# Reshaping a nanobody against a Weissella head-tail adaptor protein

Target, the head-tail adaptor protein from Weissella: MRYNQRAKIVTRTYDVVDPDNDYEESISDWLPARITGVSIAMSMQIFGKANSTASAVHFKGNIYGIEGVIVDGIKRKPQAIFRARKNTIVIVSEA

Starting binder, a nanobody (VHH): QVQLQESGGGLVQAGESLRLSCAASGGSGFLVRMGWFRQAPGKEREFVASINLLEDTTYAMDFVKGRFTISRDNSKNTLYLQMNSLKPEDTAVYYCAAGNEVDPTTDPSDYDYWGQGTQVTVSS

Predicted complex (target, then binder):
Amino acid sequence: MRYNQRAKIVTRTYDVVDPDNDYEESISDWLPARITGVSIAMSMQIFGKANSTASAVHFKGNIYGIEGVIVDGIKRKPQAIFRARKNTIVIVSEA
Amino acid sequence: QVQLQESGGGLVQAGESLRLSCAASGGSGFLVRMGWFRQAPGKEREFVASINLLEDTTYAMDFVKGRFTISRDNSKNTLYLQMNSLKPEDTAVYYCAAGNEVDPTTDPSDYDYWGQGTQVTVSS
């Protein structure tokens, strides 16, 4: 498979010094990514329905703490995250 | 834990067909890849075919292409292997396996869950 696209990862960190702000976002540098569709069967399992706007964003390696993925300048919320031995896959949909 | 249970093995004559089934149960996570391996006496476990459940794509070894078809039931977590035109060299214990690798893989170490196996015996 080719990882010729790019995406960023958003993680959440909590700022224990500021009690009025219980988190802040941390945005990664550009990461190599592969973006694919999602099968109807998998979409039914994740969303309870077929979802033609669903995409799988594949990243190399194991990536933890993912709260968002930025693709084409748009931050999307993870709907599911799969961690394989060599890849991390984040399922997203359009807002 | 995901549990895999094979069925459908047996004794058949060369040229006949069998359909193996693998039921997946007990897990709370999603499986990304399911597949079939086989092991003949005195040999290492050998990859046969797999399906990527995320993309609904299949991958099979050349020695089974045109004879074996891997499929799944969309309403159940059940994997099938339709084996046609069976040959004596297809005699083996067939194992169902599952894991989270998206890329096609023939390496048993890339599969996290295994069934107990079902015996397929093809007489000449």

The target site combines hydrophobic residues, including M42, F82 and I89, with polar ones such as S39, H58 and N87 and a basic loop carrying R85 and K86. Nanobody numbering is sequential, and every substitution is in the binder.

All structures and changes in binding described here are computational predictions, untested by measurement. The starting design cannot be placed reliably on the target. Each variant is built from the best design so far and compared with it.

## 1. V102Y/D110E

V102Y/D110E, both in CDR3, gives a predicted gain. The binder now settles into a defined position, with Y102 against target R34, T36, H58 and I89, and E110 in a salt bridge with target K86. A broad ring can cover more of this mixed surface than valine, and an acid suits the basic loop, although their contributions cannot be separated. Both substitutions are carried forward.

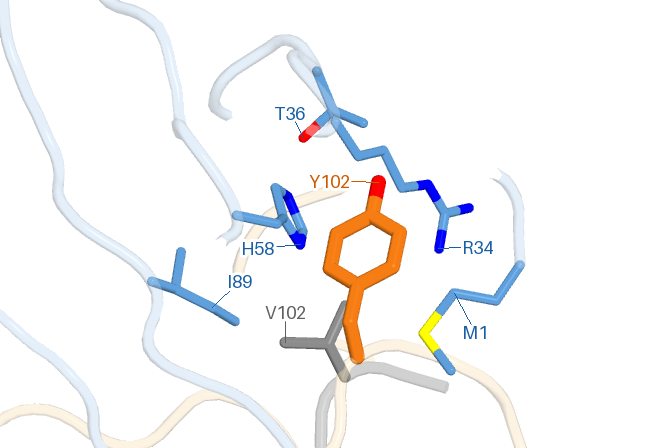
V102Y is shown with target M1, R34, T36, H58 and I89, the old side chain in gray, the new in orange and target residues in blue. Each close-up shows one of several predicted models, with close polar atoms joined by dashes; the description keeps to bonds found in a majority of the models.

## 2. E55D/D56S/Y102F

With E55D/D56S/Y102F, the modelled interface deteriorates. In CDR2, position 55 loses its faint contact with target S39, while 56 keeps its own. F102 meets the same target residues as the tyrosine, and binder E101 gains contact with target A84. Removing a hydroxyl or a negative charge might matter, but the contacts offer no clear explanation. Variant 1 remains the best design so far.

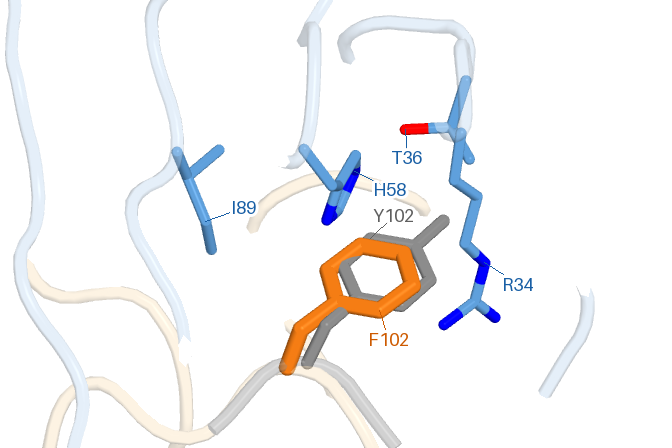
Y102F is shown with target R34, T36, H58 and I89.

## 3. F30Y/L53Y/S109D

F30Y/L53Y/S109D brings a large predicted gain. In CDR1, Y30 keeps the phenylalanine's contacts with target Q45, I46 and F82, gives up M42, and hydrogen-bonds to the Q45 backbone. In CDR2, position 53 retains its main-chain bond to target S39, while in CDR3, position 109 loses its slight contact with target R85.

Elsewhere, the backbone of binder N100 gains a bond to target N87, while binder L54 and N74 leave target I91 and A41, respectively. The new hydrogen bonds plausibly help, but no single substitution can take the credit. All three are kept.

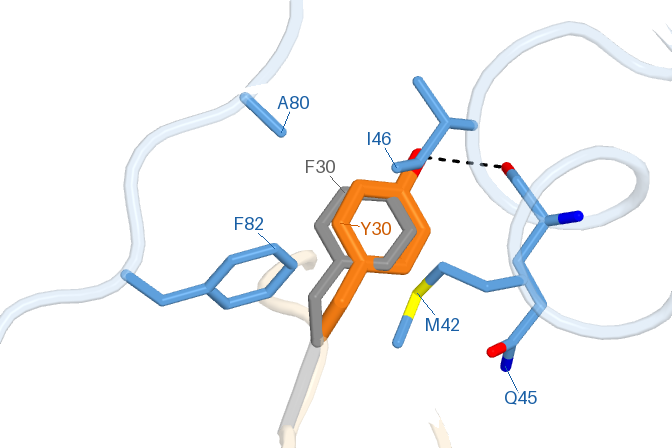
F30Y is shown with target M42, Q45, I46, A80 and F82.

## 4. Y30Q/L31Y/V32T/E110D

The predicted effect of Y30Q/L31Y/V32T/E110D is positive. Q30 gives up the tyrosine's hydrogen bond and only grazes target F82, so that bond appears dispensable. Y31 adds target Q45 to the leucine's light contacts with M42 and F82. T32, similar in shape to valine but more polar, stays against target F82 and trades I89 for M42.

E110 had by now paired with target R85, and the shorter D110 engages both R85 and K86. Binder N100 adds a bond to the target R83 backbone, while L54 leaves target A56. Better polar pairing along CDR3 may outweigh the lost packing. This becomes the best design so far.

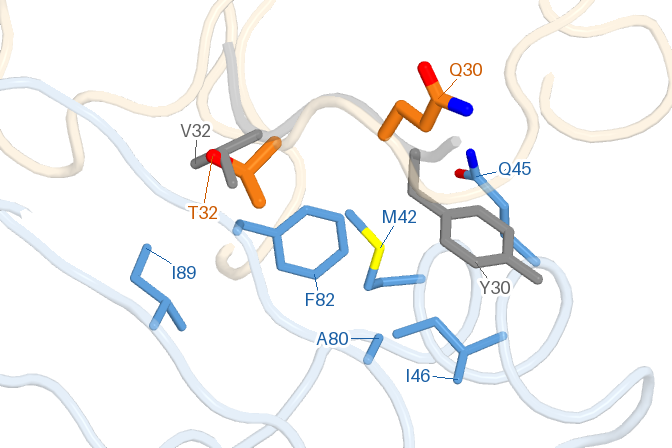
Y30Q and V32T are shown with target M42, Q45, I46, A80, F82 and I89.

## 5. G29L/Y31R

G29L/Y31R ranks far worse, and the binder can no longer be placed reliably. Both original residues lie lightly against target Q45 and F82. Leucine may restrict a CDR1 conformation that glycine allows, and arginine brings charge near a largely hydrophobic patch. The variant is set aside.

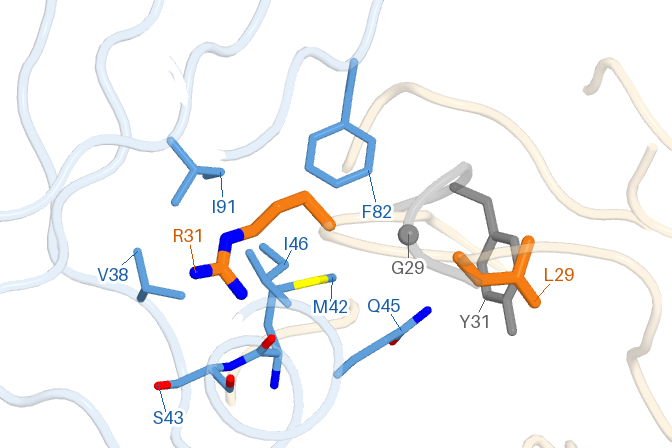
G29L and Y31R are overlaid on the earlier design's pose, with target V38, M42, S43, Q45, I46, F82 and I91.

## 6. Y31W/N100W/Y102F/D110S

Y31W/N100W/Y102F/D110S produces a large predicted loss, leaving the binding mode uncertain. Tryptophan adds bulk at 31 and at 100, where it replaces the amide bonded to the target R83 backbone. Position 102 loses its hydroxyl, and serine at 110 cannot form salt bridges with target R85 and K86. Any of these could contribute, and none is kept.

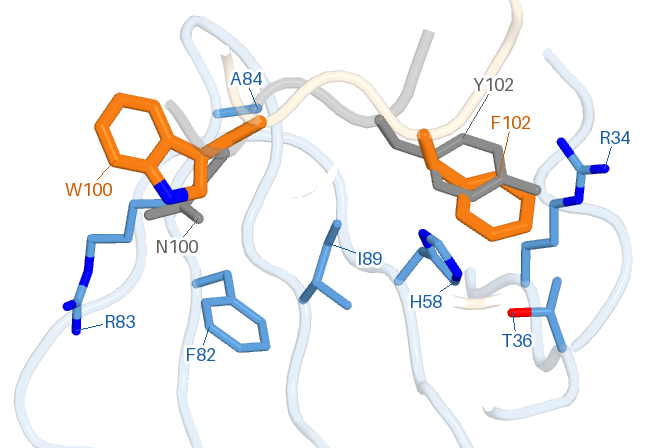
N100W and Y102F are shown with target R34, T36, H58, F82, R83, A84 and I89.

## 7. Y53L/E101Q

Y53L/E101Q ranks about the same. L53 preserves the bond to target S39, which uses the binder's main chain, and adds contact with target M42. Q101 stays against target K86 but loses the glutamate's contact with A84 and its bonds to the backbone of R85 and K86. Either both positions tolerate these changes or their effects cancel. Variant 4 is retained.

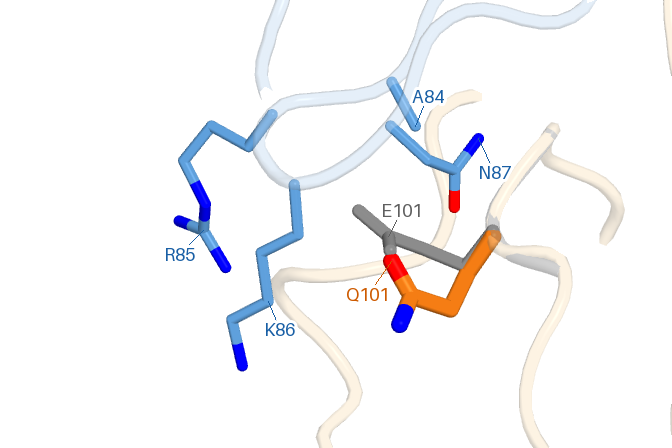
E101Q is shown with target A84, R85, K86 and N87.

## 8. S28R/Y31F/T32P/L54M

S28R/Y31F/T32P/L54M is expected to hurt greatly, and no dependable complex emerges. S28 and Y31 make only light contacts, whereas T32 rests on target M42 and F82, and L54 on M42 and I89. Proline removes a backbone NH and may distort CDR1, while flexible methionine may fit less snugly than leucine. The cause cannot be isolated, and the variant is dropped.

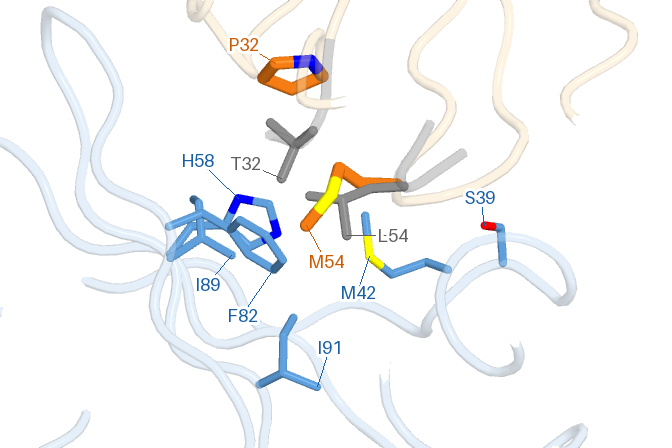
T32P and L54M are shown with target S39, M42, H58, F82, I89 and I91.

## 9. Q30L/Y53Q/N100L

The modelled interface deteriorates sharply with Q30L/Y53Q/N100L. L30 expands from a slight contact with target F82 to cover M42, Q45 and I46 too, and Q53 keeps the main-chain bond to S39. L100 spreads over target F82, R83, A84, N87 and I89, but the asparagine's bonds to R83 and N87 disappear.

The binder also shifts: T32 leaves target F82, E101 leaves A84, L54 trades I89 for V38, and Y102 picks up T36. Added hydrophobic contact seems a poor replacement for hydrogen bonds that may hold CDR3 in position. Variant 4 stands.

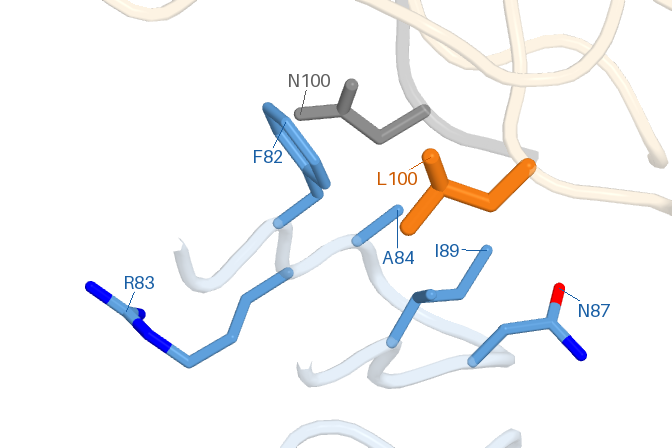
N100L is shown with target F82, R83, A84, N87 and I89.

## 10. G29D/T32G/Y53V/N100R

G29D/T32G/Y53V/N100R ranks much worse, with no reliable placement. Aspartate restricts position 29, valine adds branching near the backbone at 53, and glycine at 32 removes the side chain resting on target M42 and F82. Arginine replaces the compact N100 amide near the target's basic loop, where both its size and charge may be unfavorable. None is adopted.

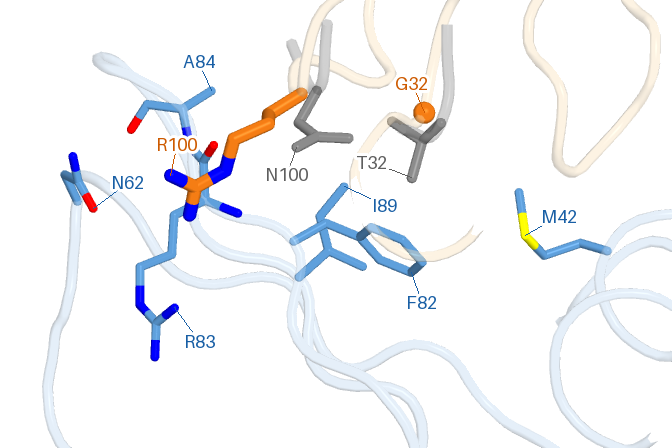
T32G and N100R are overlaid on the earlier design's pose, with target M42, N62, F82, R83, A84 and I89.

## 11. T32I/L54F/Y102K

For T32I/L54F/Y102K, the predicted effect is strongly negative, and the binder's position becomes unclear. Larger side chains at 32 and 54 may crowd target M42, which both original residues touch. Lysine removes the ring at 102, which in variant 4 lies against target M1, H58 and I89, and adds charge to that partly hydrophobic spot. The variant is discarded.

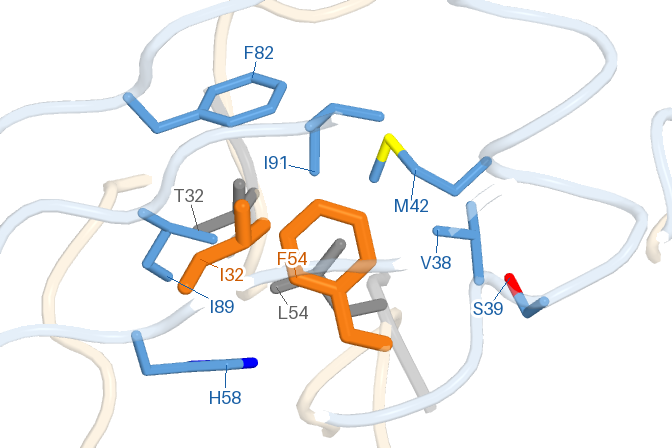
T32I and L54F are shown with target V38, S39, M42, H58, F82, I89 and I91.

## 12. L54S/D107S

L54S/D107S gives a large predicted loss and no well-defined complex. Serine could in principle keep the backbone-to-backbone bond between position 54 and target S39, but is too small and polar to replace leucine against M42 and I89. In CDR3, serine at 107 cannot maintain the salt bridge with target R85. Either loss, or both, may be responsible, so L54 and D107 stay.

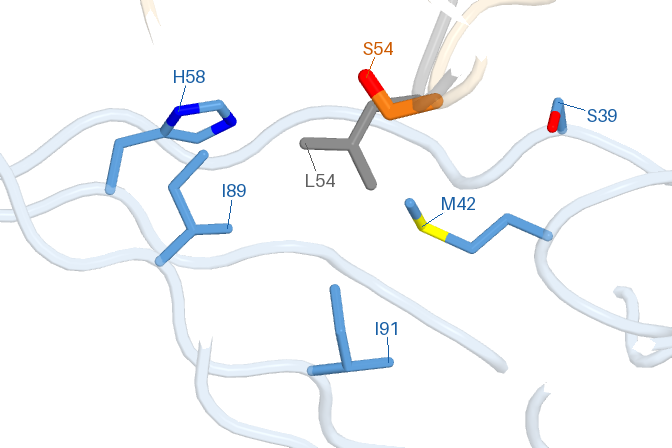
L54S is shown with target S39, M42, H58, I89 and I91.

## 13. S28A/Y31G

S28A/Y31G is expected to hurt severely, leaving the binder without a trustworthy position. S28 merely brushes target Q45, and Y31 brushes M42, Q45 and F82, so direct contacts hardly explain the result. These side chains may instead support the shape of CDR1, which glycine could loosen. Both substitutions are rejected.

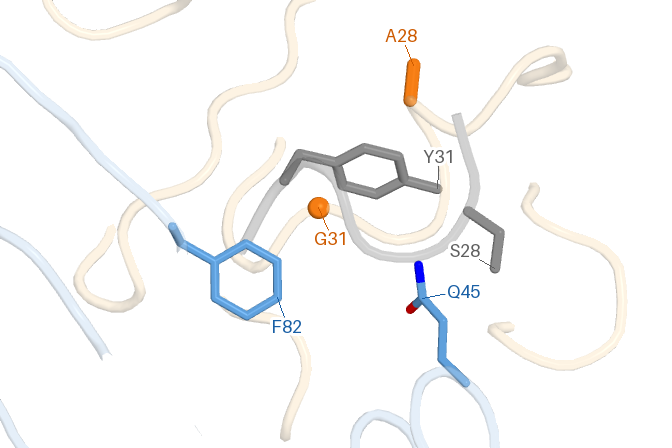
S28A and Y31G are overlaid on the earlier design's pose, with target Q45 and F82.

## 14. Y31L/Y102V

Y31L/Y102V, which restores two starting residues, ranks far worse. L31 still grazes target M42 and F82 but misses Q45. V102 keeps the main-chain bond to target N87 and touches N87 and H58, but no longer reaches M1 or I89. A new salt bridge between binder E55 and target R34 does not compensate. Reduced coverage at 102 is a plausible cause, though position 31 may share it. Both tyrosines stay.

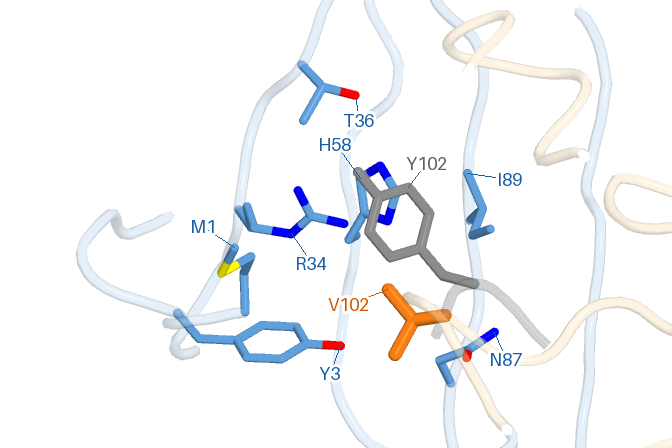
Y102V is shown with target M1, Y3, R34, T36, H58, N87 and I89.

## 15. S28F/D56G/Y102V/D110Y

With S28F/D56G/Y102V/D110Y comes a steep predicted loss, and the binding mode is unresolved. Positions 28 and 56 had only marginal contacts, with target Q45 and S39 respectively. The likelier causes are removal of the ring at 102 and of the acid at 110 that pairs with target R85 and K86. Variant 4 is kept.

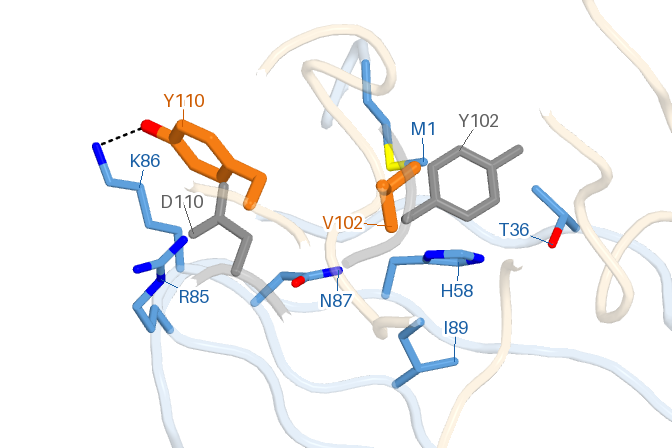
Y102V and D110Y are shown with target M1, T36, H58, R85, K86, N87 and I89.

## 16. Y102L/D103N/D107E/D109V

Under Y102L/D103N/D107E/D109V, all in CDR3, the modelled interface deteriorates greatly. L102 touches target M1 and N87 and keeps its main-chain bond, but loses H58 and I89. N103 only skims target M1, whose backbone the aspartate had bonded. E107 loses the salt bridge with target R85 despite retaining its charge, suggesting that length matters. Position 109 remains marginal beside R85, and binder L54 trades target M42 for V38 and A56. The variant is not adopted.

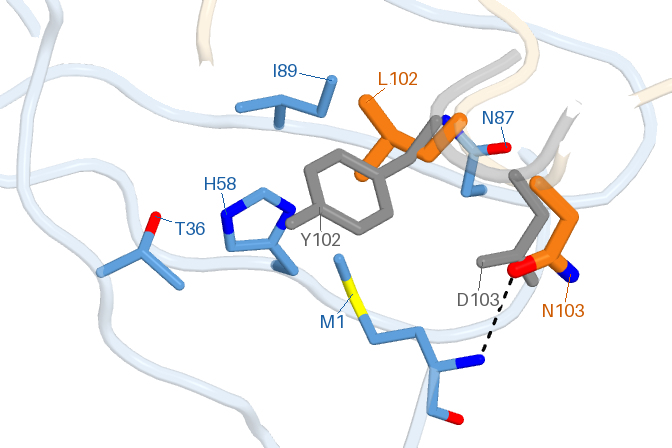
Y102L and D103N are shown with target M1, T36, H58, N87 and I89.

## The resulting design

Variant 4 is the best overall. It ranks far better than the start and has a confidently predicted interface. Its net substitutions are F30Q/L31Y/V32T/L53Y/V102Y/S109D, with position 110 back at aspartate.

Final sequence: QVQLQESGGGLVQAGESLRLSCAASGGSGQYTRMGWFRQAPGKEREFVASINYLEDTTYAMDFVKGRFTISRDNSKNTLYLQMNSLKPEDTAVYYCAAGNEYDPTTDPDDYDYWGQGTQVTVSS

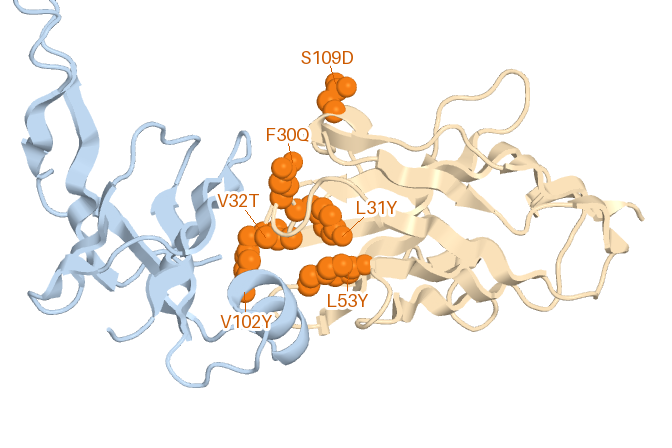
The whole final complex is shown with the target in pale blue, the binder in pale orange and side chains that differ from the start as orange spheres.

## What this target wants from a binder

Because substitutions were always combined, preferences at individual positions remain inferences. The predictions favor a CDR3 with a compact amide at 100, lying against target F82 and bonded to the R83 backbone, and a tyrosine at 102 covering target M1, H58 and I89. Both positions also bond to target N87 through their main chains. Aspartates suit 103, at the target M1 backbone, and 107 and 110, at the basic R85/K86 loop. Binder E101 also grips that loop, although glutamine is tolerated alongside Y53L.

Around target M42, the predictions favor modestly sized side chains, with threonine at 32 and leucine at 54. The backbones of 53 and 54 bond to target S39, and either tyrosine or leucine appears acceptable at 53. Framework N74 adds contact with target A41. Binder S28, G29 and Y31 seem worth preserving despite their light contacts.

The predictions argue against bulky or hydrophobic replacements for N100, replacing Y102, removing the acids that face the basic loop, and resizing the side chains at 32 and 54. They favor keeping the fit and polar bonds of CDR3 over simply adding hydrophobic surface.